A minibinder for Cryptosporidium trafficking protein particle complex subunit 2-like protein

A tyrosine on one of the target's helices offered a binder both a ring to lean against and a hydroxyl for hydrogen bonding. Nearby lay a valine, a lysine and a loop bearing phenylalanine and serine. This site belonged to trafficking protein particle complex subunit 2-like protein from Cryptosporidium. All structures and outcomes here came from computer prediction, and none was measured in an experiment.

Target sequence: MIQVVCISIVDRSNQPLFFRTLENESLDSLHFAVYSALDIIERKASGDAMEGSLDPYLGYLGPAISLSYEYEIYGFLSFSHVKIIVVLQDHPENEIELRNFFHNVYKAYVDSICNPFLLRTIETPKLIGKIDRLISSAREVNIHIDKGQS

Starting binder sequence: GKMSKKERKELKKGIKKIRKLAKKTGNPKAKQLLEQLEKAYKNETLDIDQMLAMIDRAYLLLIDLIEDGYDDDDIDDLKDFIADLQEMEDENQ

The predicted pose of the binder on its target:
């Protein structure tokens, strides 16, 4: 089960491309958490741990700072230097599901920029809808096992 | 602007690799990537947005080939192509 609080996509220059929040948290606090994650991603990207790797999933980046609840931040850095930051309610029960979630978000992003008539912004109703469905599906993965017993 | 001599040479190498993969796999992503590369080569224009889009498409193709169980030589050719594009992109700062 993956409970997404916030998702952010930024370009290689850290310009915002997409931002969506699913909880009634302070937007300033969520933006600060994203900025902190970007510093961590850039440090990881400049380290030798990324040399020769074709795995854009960065994993756990730390807890969200300056929030009233302790959220968990996870990151993804594409080979085109696009960064995807996901703020979760709790750690994922299965990190493979989180990896698949990032992959599907990235695929949705790439599909959104392959249209030659698309403007630079990617916050279209189509992409928002696709990402919302991915978030909803990730939230429901483990419910049927526990709720099938009375 | 106009494609540099180095960029033209690297793009030609990439076209050969992707054409081979497209013929061998029949994968639509490989065919789309090949069309993009050939168009850039013919027009002699390659900007950073085009390079980044090519990298994104090549990565999605790489994942398809891994999931479909293609051999290490095919995977390595595509990995090399991605690395070459990244190097070109870094030099265009």
């Amino acid at each position: 089960m993956i409970q997404v609080v916030c998702i952010s996509i930024v370009d290689r220059s850290n310009q915002p491309l997409f931002f969506r929040t699913l909880e009634n948290e302070s937007l300033d606090s969520l933006h600060f958490a994203v900025y902190s994650a970007l510093d961590i991603i850039e440090r990881k990207a400049s380290g030798d741990a990324m040399e020769g790797s074709l795995d854009p999933y960065l994993g756990y980046l730390g807890p969200a700072i300056s929030l009233s609840y302790e959220y968990e931040i996870y990151g993804f850095l594409s080979f085109s230097h696009v960064k995807i930051i996901v703020v979760l309610q709790d750690h994922p029960e299965n990190e493979i599901e989180l990896r698949n979630f990032f992959h599907n978000v990235y695929k949705a992003y790439v599909d959104s920029i392959c249209n030659p008539f698309l403007l630079r912004t990617i916050e279209t109703p189509k992409l928002i809808g696709k990402i919302d469905r991915l978030i909803s599906s990730a939230r429901e993965v483990n419910i049927h096992i526990d709720k099938g017993q009375s | 602007g106009k494609m540099s001599k180095k960029e033209r040479k690297e793009l030609k190498k990439g076209i050969k690799k992707i054409r081979k993969l497209a013929k061998k796999t029949g994968n639509p992503k490989a065919k789309q990537l090949l069309e993009q590369l050939e168009k850039a080569y013919k027009n002699e224009t390659l900007d950073i947005d085009q390079m980044l889009a090519m990298i994104d498409r090549a990565y999605l193709l790489l994942i398809d080939l891994i999931e479909d169980g293609y051999d290490d030589d095919d995977i390595d050719d595509l990995k090399d192509f991605i690395a070459d594009l990244q190097e070109m992109e870094d030099e265009n700062q």

The binder met the site mainly through its third and fourth helices. Each design added mutations to the parent sequence, meaning the best binder up to that point, and was compared with it.

The first design, p.Leu52Ser, ranked about level with the start. Leucine, on the third helix, had rested against target Ser80, whereas serine only grazed Ser80 and Arg12. That packing apparently contributed little, and the parent sequence stayed unchanged.

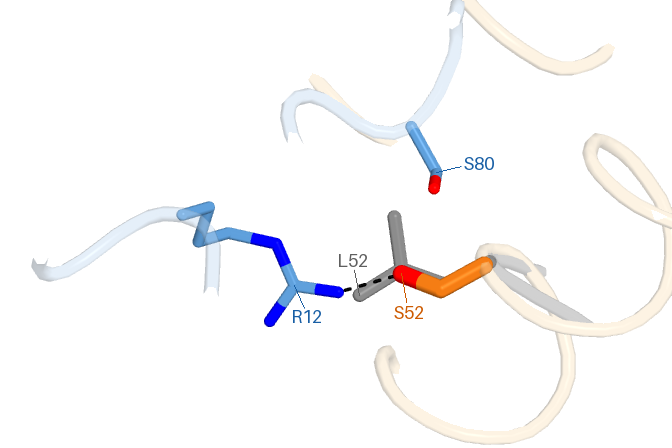
The p.Leu52Ser mutation, with the old side chain in gray, the new one in orange, and target Arg12 and Ser80 in blue. The close-ups each come from a single predicted structure, whose polar contacts are dashed; the description keeps to bonds found in a majority of the models.

The pair p.Asp49Gln + p.Leu60Glu was predicted to impair binding and was dropped. On the third helix, Asp49 had formed a salt bridge with target Arg120, and Leu60 had covered target Tyr106, Lys107 and Val110. The variant could not be placed reliably. Losing the bridge or pushing a charge onto a largely nonpolar patch could each have been responsible.

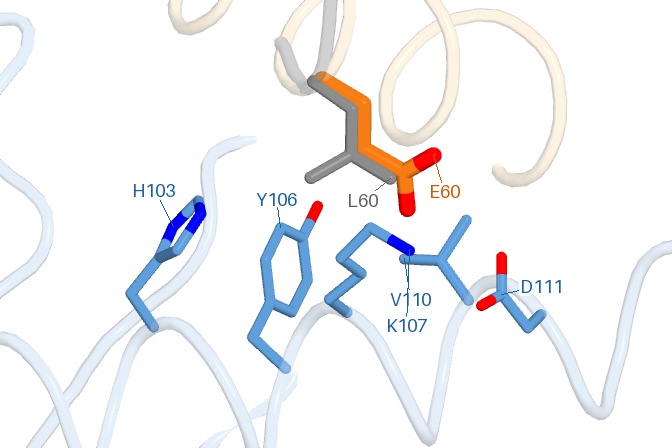
The p.Leu60Glu mutation laid onto the parent pose, near target Tyr106, Lys107 and Val110.

On its own, p.Leu60Val ranked better and became the parent sequence. Valine kept leucine's contacts with target Tyr106, Lys107 and Val110, and binder Asp64 gained a salt bridge to Lys107. A shorter hydrophobic side chain may have let the helices settle together more comfortably.

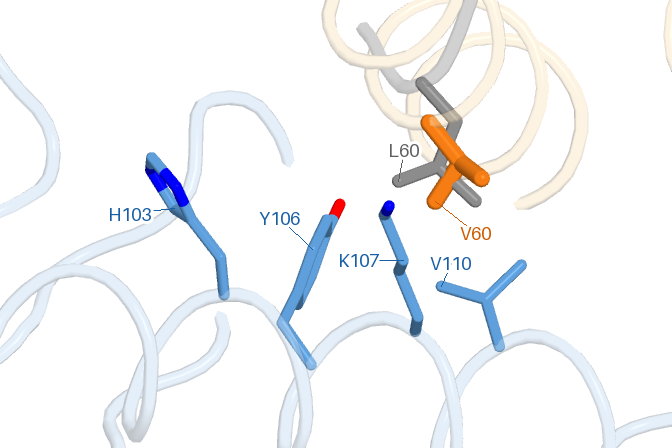
The p.Leu60Val mutation beside target His103, Tyr106, Lys107 and Val110.

The mutation p.Leu52Ile was expected to hurt and was not kept. Isoleucine only brushed target Ser80, where leucine had packed. Serine had loosened the same contact without penalty in the earlier parent, so lost packing alone did not explain the result.

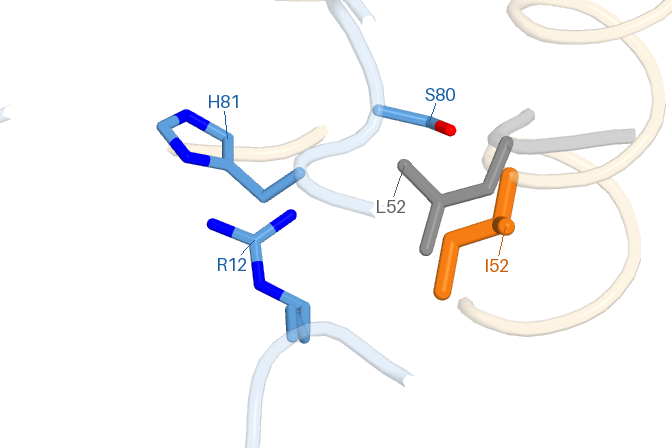
Target Arg12, Ser80 and His81 around p.Leu52Ile.

With p.Lys29Asn, the ranking hardly moved. Lysine on the binder's second helix had sat near the similarly charged target Lys107. Asparagine made no lasting contact, and binder Arg57 gained a salt bridge to target Asp111. These seemingly favorable changes brought no clear benefit, so Lys29 stayed.

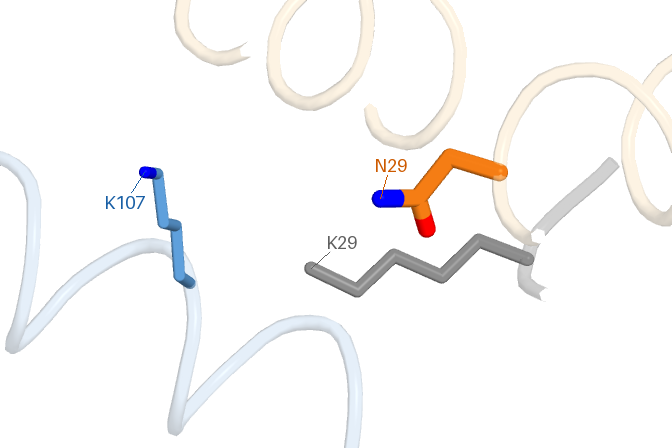
The p.Lys29Asn mutation near target Lys107.

The combination p.Tyr59Gly + p.Ile63Asn was predicted to improve binding greatly, and both third-helix mutations were carried forward. Tyrosine had lain against target Pro56, Phe79 and Tyr106, while glycine scarcely reached the latter two. Asparagine kept isoleucine's contact with target His103 but not with Lys107. Meanwhile, binder Asp56 left target Val110 and gained hydrogen bonds to Ser78, to the backbone of Ser80 and, through its own backbone, to Tyr106. Removing bulk plausibly let the aspartate seat better among these polar partners, although neither mutation was tested alone.

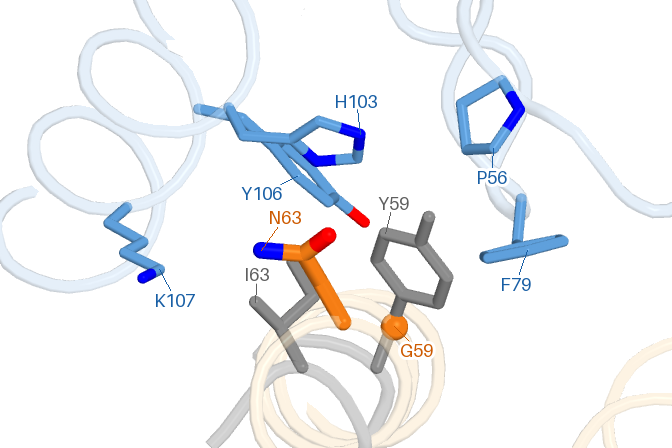
The pair p.Tyr59Gly + p.Ile63Asn with target Pro56, Phe79, His103, Tyr106 and Lys107.

The design p.Asp56Phe + p.Val60Trp ranked far worse and was discarded. It had no dependable pose. Phenylalanine could not supply aspartate's side-chain hydrogen bonds to target Ser78, Ser80 and Tyr106, and tryptophan probably crowded the patch that valine had occupied. The two effects could not be separated.

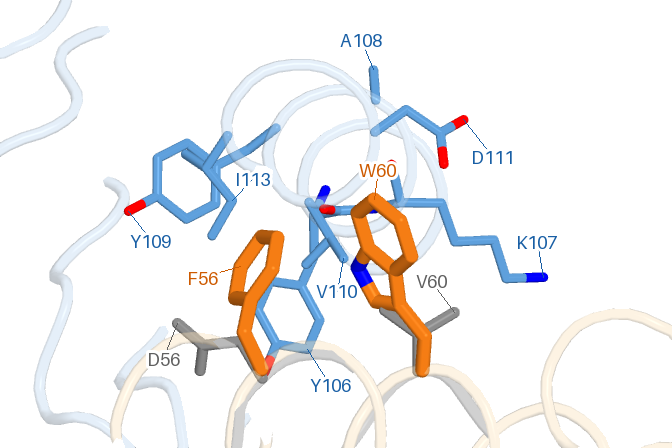
The pair p.Asp56Phe + p.Val60Trp laid onto the parent pose, near target Tyr106, Lys107, Tyr109 and Val110.

The single mutation p.Val60Phe was predicted to impair binding severely and was rejected. Valine's packing against target Tyr106, Lys107 and Val110 gave way to an uncertain placement, even with binder Asp56 intact. This suggested that being hydrophobic was not enough at position 60, where an aromatic ring was probably too large.

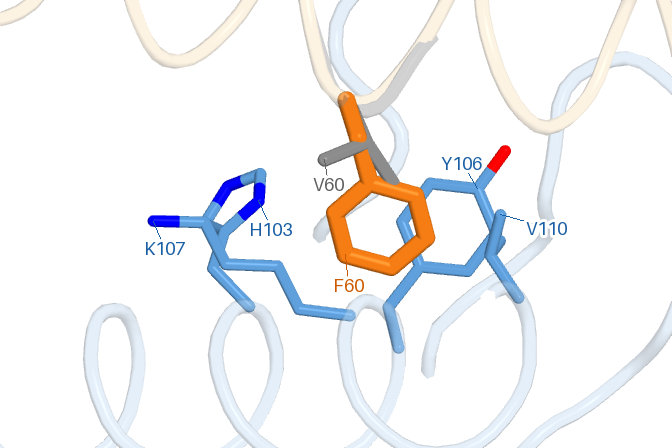
The p.Val60Phe mutation superimposed on the parent pose, with target His103, Tyr106, Lys107 and Val110.

Together, p.Arg57Leu + p.Glu89Val were expected to help, and they entered the parent sequence. On the third helix, leucine retained arginine's contact with target Cys114 and added Val110. On the fourth, valine gave up glutamate's salt bridge and only skimmed target Arg12. Binder Lys29 also traded its proximity to target Lys107 for a salt bridge with Asp111. Wider nonpolar coverage and better charge pairing may have outweighed the lost bridge, but the gain belonged to the pair.

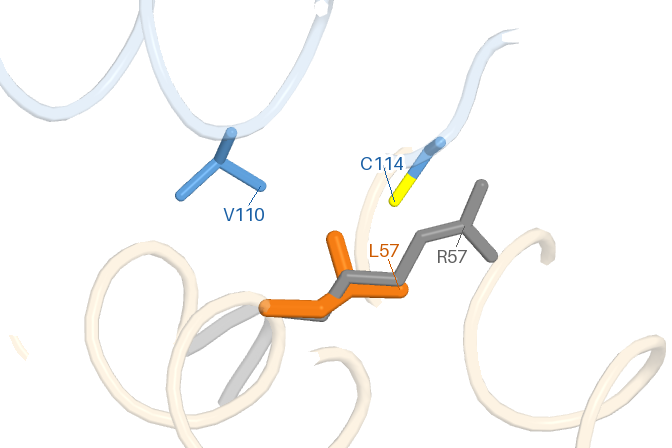
The p.Arg57Leu mutation beside target Val110 and Cys114.

For p.Asp56Phe + p.Val60Leu, the ranking was far worse, and the parent sequence stood. No trustworthy pose replaced the parent's hydrogen bonds and packing around target Tyr106. Leucine at position 60 had allowed a defined interface in the starting binder, which cast more suspicion on the loss of Asp56, though the surrounding sequence had since changed.

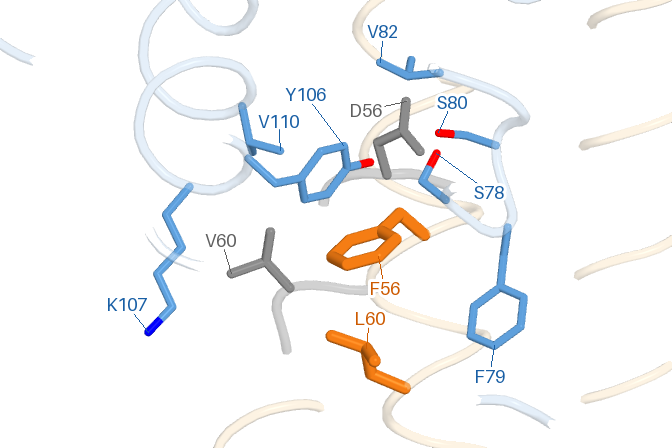
Target Ser78, Ser80, Tyr106 and Val110 around p.Asp56Phe + p.Val60Leu.

The design p.Asp56Trp + p.Val60Met was expected to hurt badly and was set aside. Its contacts could not be read with confidence. Methionine was flexible but longer than valine, and tryptophan could not mimic a small carboxylate accepting hydrogen bonds from the target's serines and tyrosine. Either mismatch might have contributed.

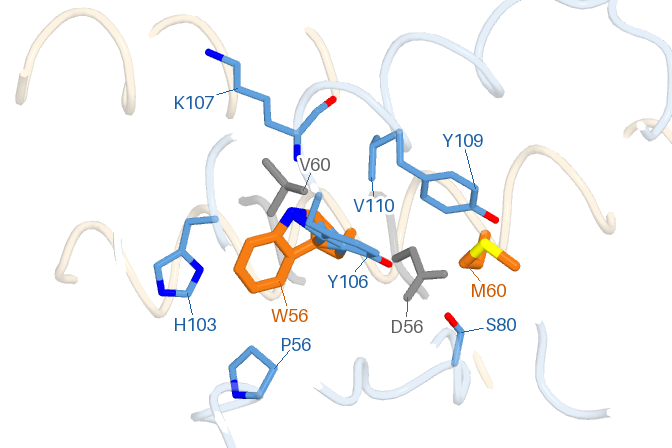
The pair p.Asp56Trp + p.Val60Met with target Ser80, Tyr106, Lys107 and Val110.

The mutation p.Asp90Glu left predicted binding essentially unchanged and was not adopted. Aspartate, near the end of the fourth helix, had only grazed target Arg12, and the longer glutamate found no steady partner. The position appeared peripheral.

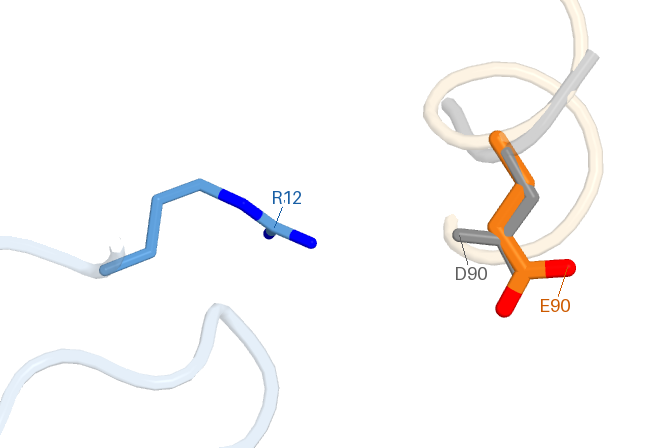
The p.Asp90Glu mutation near target Arg12.

The pair p.Asn63Tyr + p.Glu67Asp ranked alongside the parent sequence, which was retained. Where asparagine had packed against target His103, tyrosine hydrogen-bonded to it and spread across Pro56, Phe76, His103 and Tyr106. Further along the third helix, shortening Glu67 removed a faint contact with target Asn100. The broader contact surface did not translate into a better design.

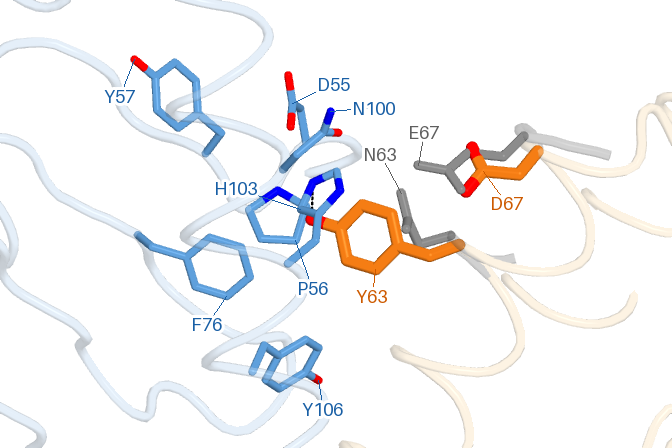
The pair p.Asn63Tyr + p.Glu67Asp among target Pro56, Phe76, Asn100, His103 and Tyr106.

The combination p.Gln86Val + p.Val89Arg was predicted to impair binding and went no further. On the fourth helix, valine could not replace glutamine's hydrogen bond to the backbone of target Phe79, and arginine brought a positive charge near target Arg12. Either cost could have outweighed a new hydrogen bond between binder Asn63 and target His103.

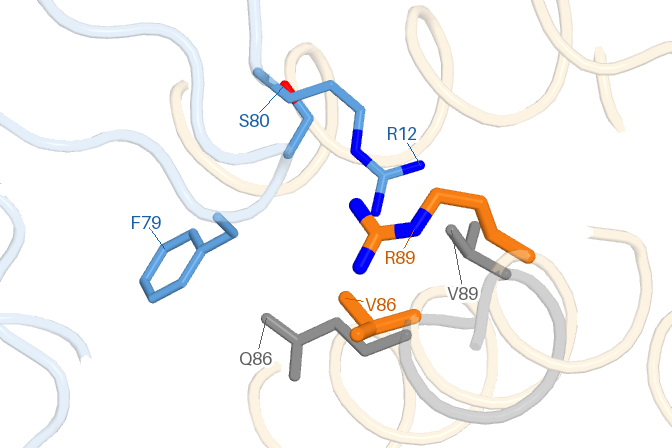
Target Arg12, Phe79 and Ser80 beside p.Gln86Val + p.Val89Arg.

The design p.Ile55Leu + p.Asp90Glu was expected neither to help nor to hurt, and was not kept. Leucine on the third helix covered target Phe79 and Ser80 as isoleucine had, while Glu90 again lacked a stable contact. Binder Asp56 lost its bond to the backbone of Ser80, suggesting some tolerance within its network.

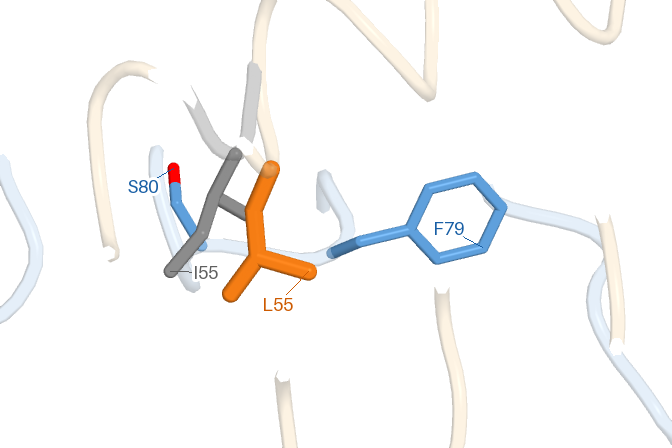
The p.Ile55Leu mutation with target Phe79 and Ser80.

With p.Leu52Glu + p.Ile82Asn, the binder ranked far worse, so the parent sequence remained. Leu52 had by then packed against target Arg12 and Ser80, and glutamate kept the Ser80 contact while forming a salt bridge to Arg12. On the fourth helix, asparagine largely lost isoleucine's contact with target Phe79. Uncovering that ring was a plausible cause, but a cost from glutamate could not be excluded.

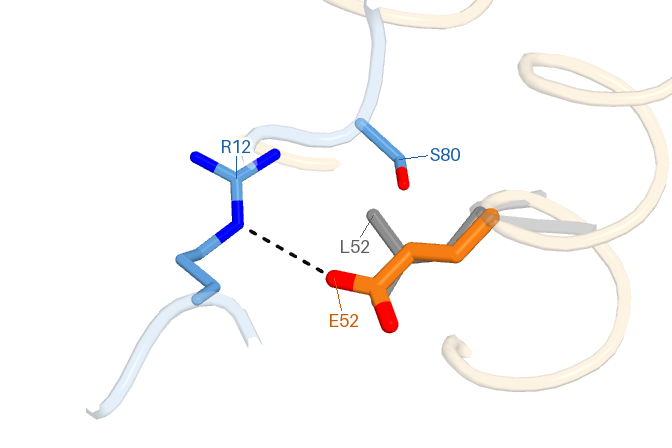
The p.Leu52Glu mutation beside target Arg12 and Ser80.

The best design overall carried p.Arg57Leu + p.Tyr59Gly + p.Leu60Val + p.Ile63Asn + p.Glu89Val. It ranked far better than the start and had a confidently predicted interface.

Final binder sequence: GKMSKKERKELKKGIKKIRKLAKKTGNPKAKQLLEQLEKAYKNETLDIDQMLAMIDLAGVLLNDLIEDGYDDDDIDDLKDFIADLQEMVDENQ

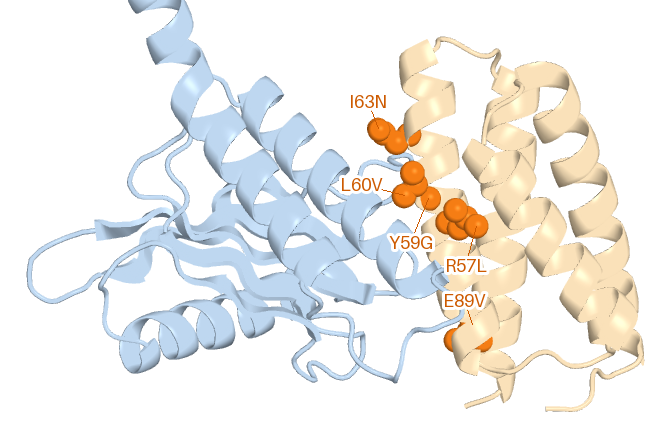
The whole final complex, with the target in pale blue, the binder in pale orange, and side chains differing from the start as orange spheres.

The predictions favored a binder with aspartate at 56, hydrogen-bonded to target Ser78, Ser80 and Tyr106, and a compact valine at 60 against Tyr106, Lys107 and Val110. They preferred glycine at 59 paired with asparagine at 63, and leucine at 57 paired with valine at 89. In the best model, the binder's aliphatic side chains at 55, 62 and 82 surrounded target Phe79, its Gln86 bonded to that residue's backbone, and its Lys29 paired with target Asp111. The predictions disfavored phenylalanine at 60 and isoleucine at 52, along with combinations that put a ring at 56, placed a charge at 60, made 82 polar, or removed Gln86 while bringing a positive charge toward target Arg12.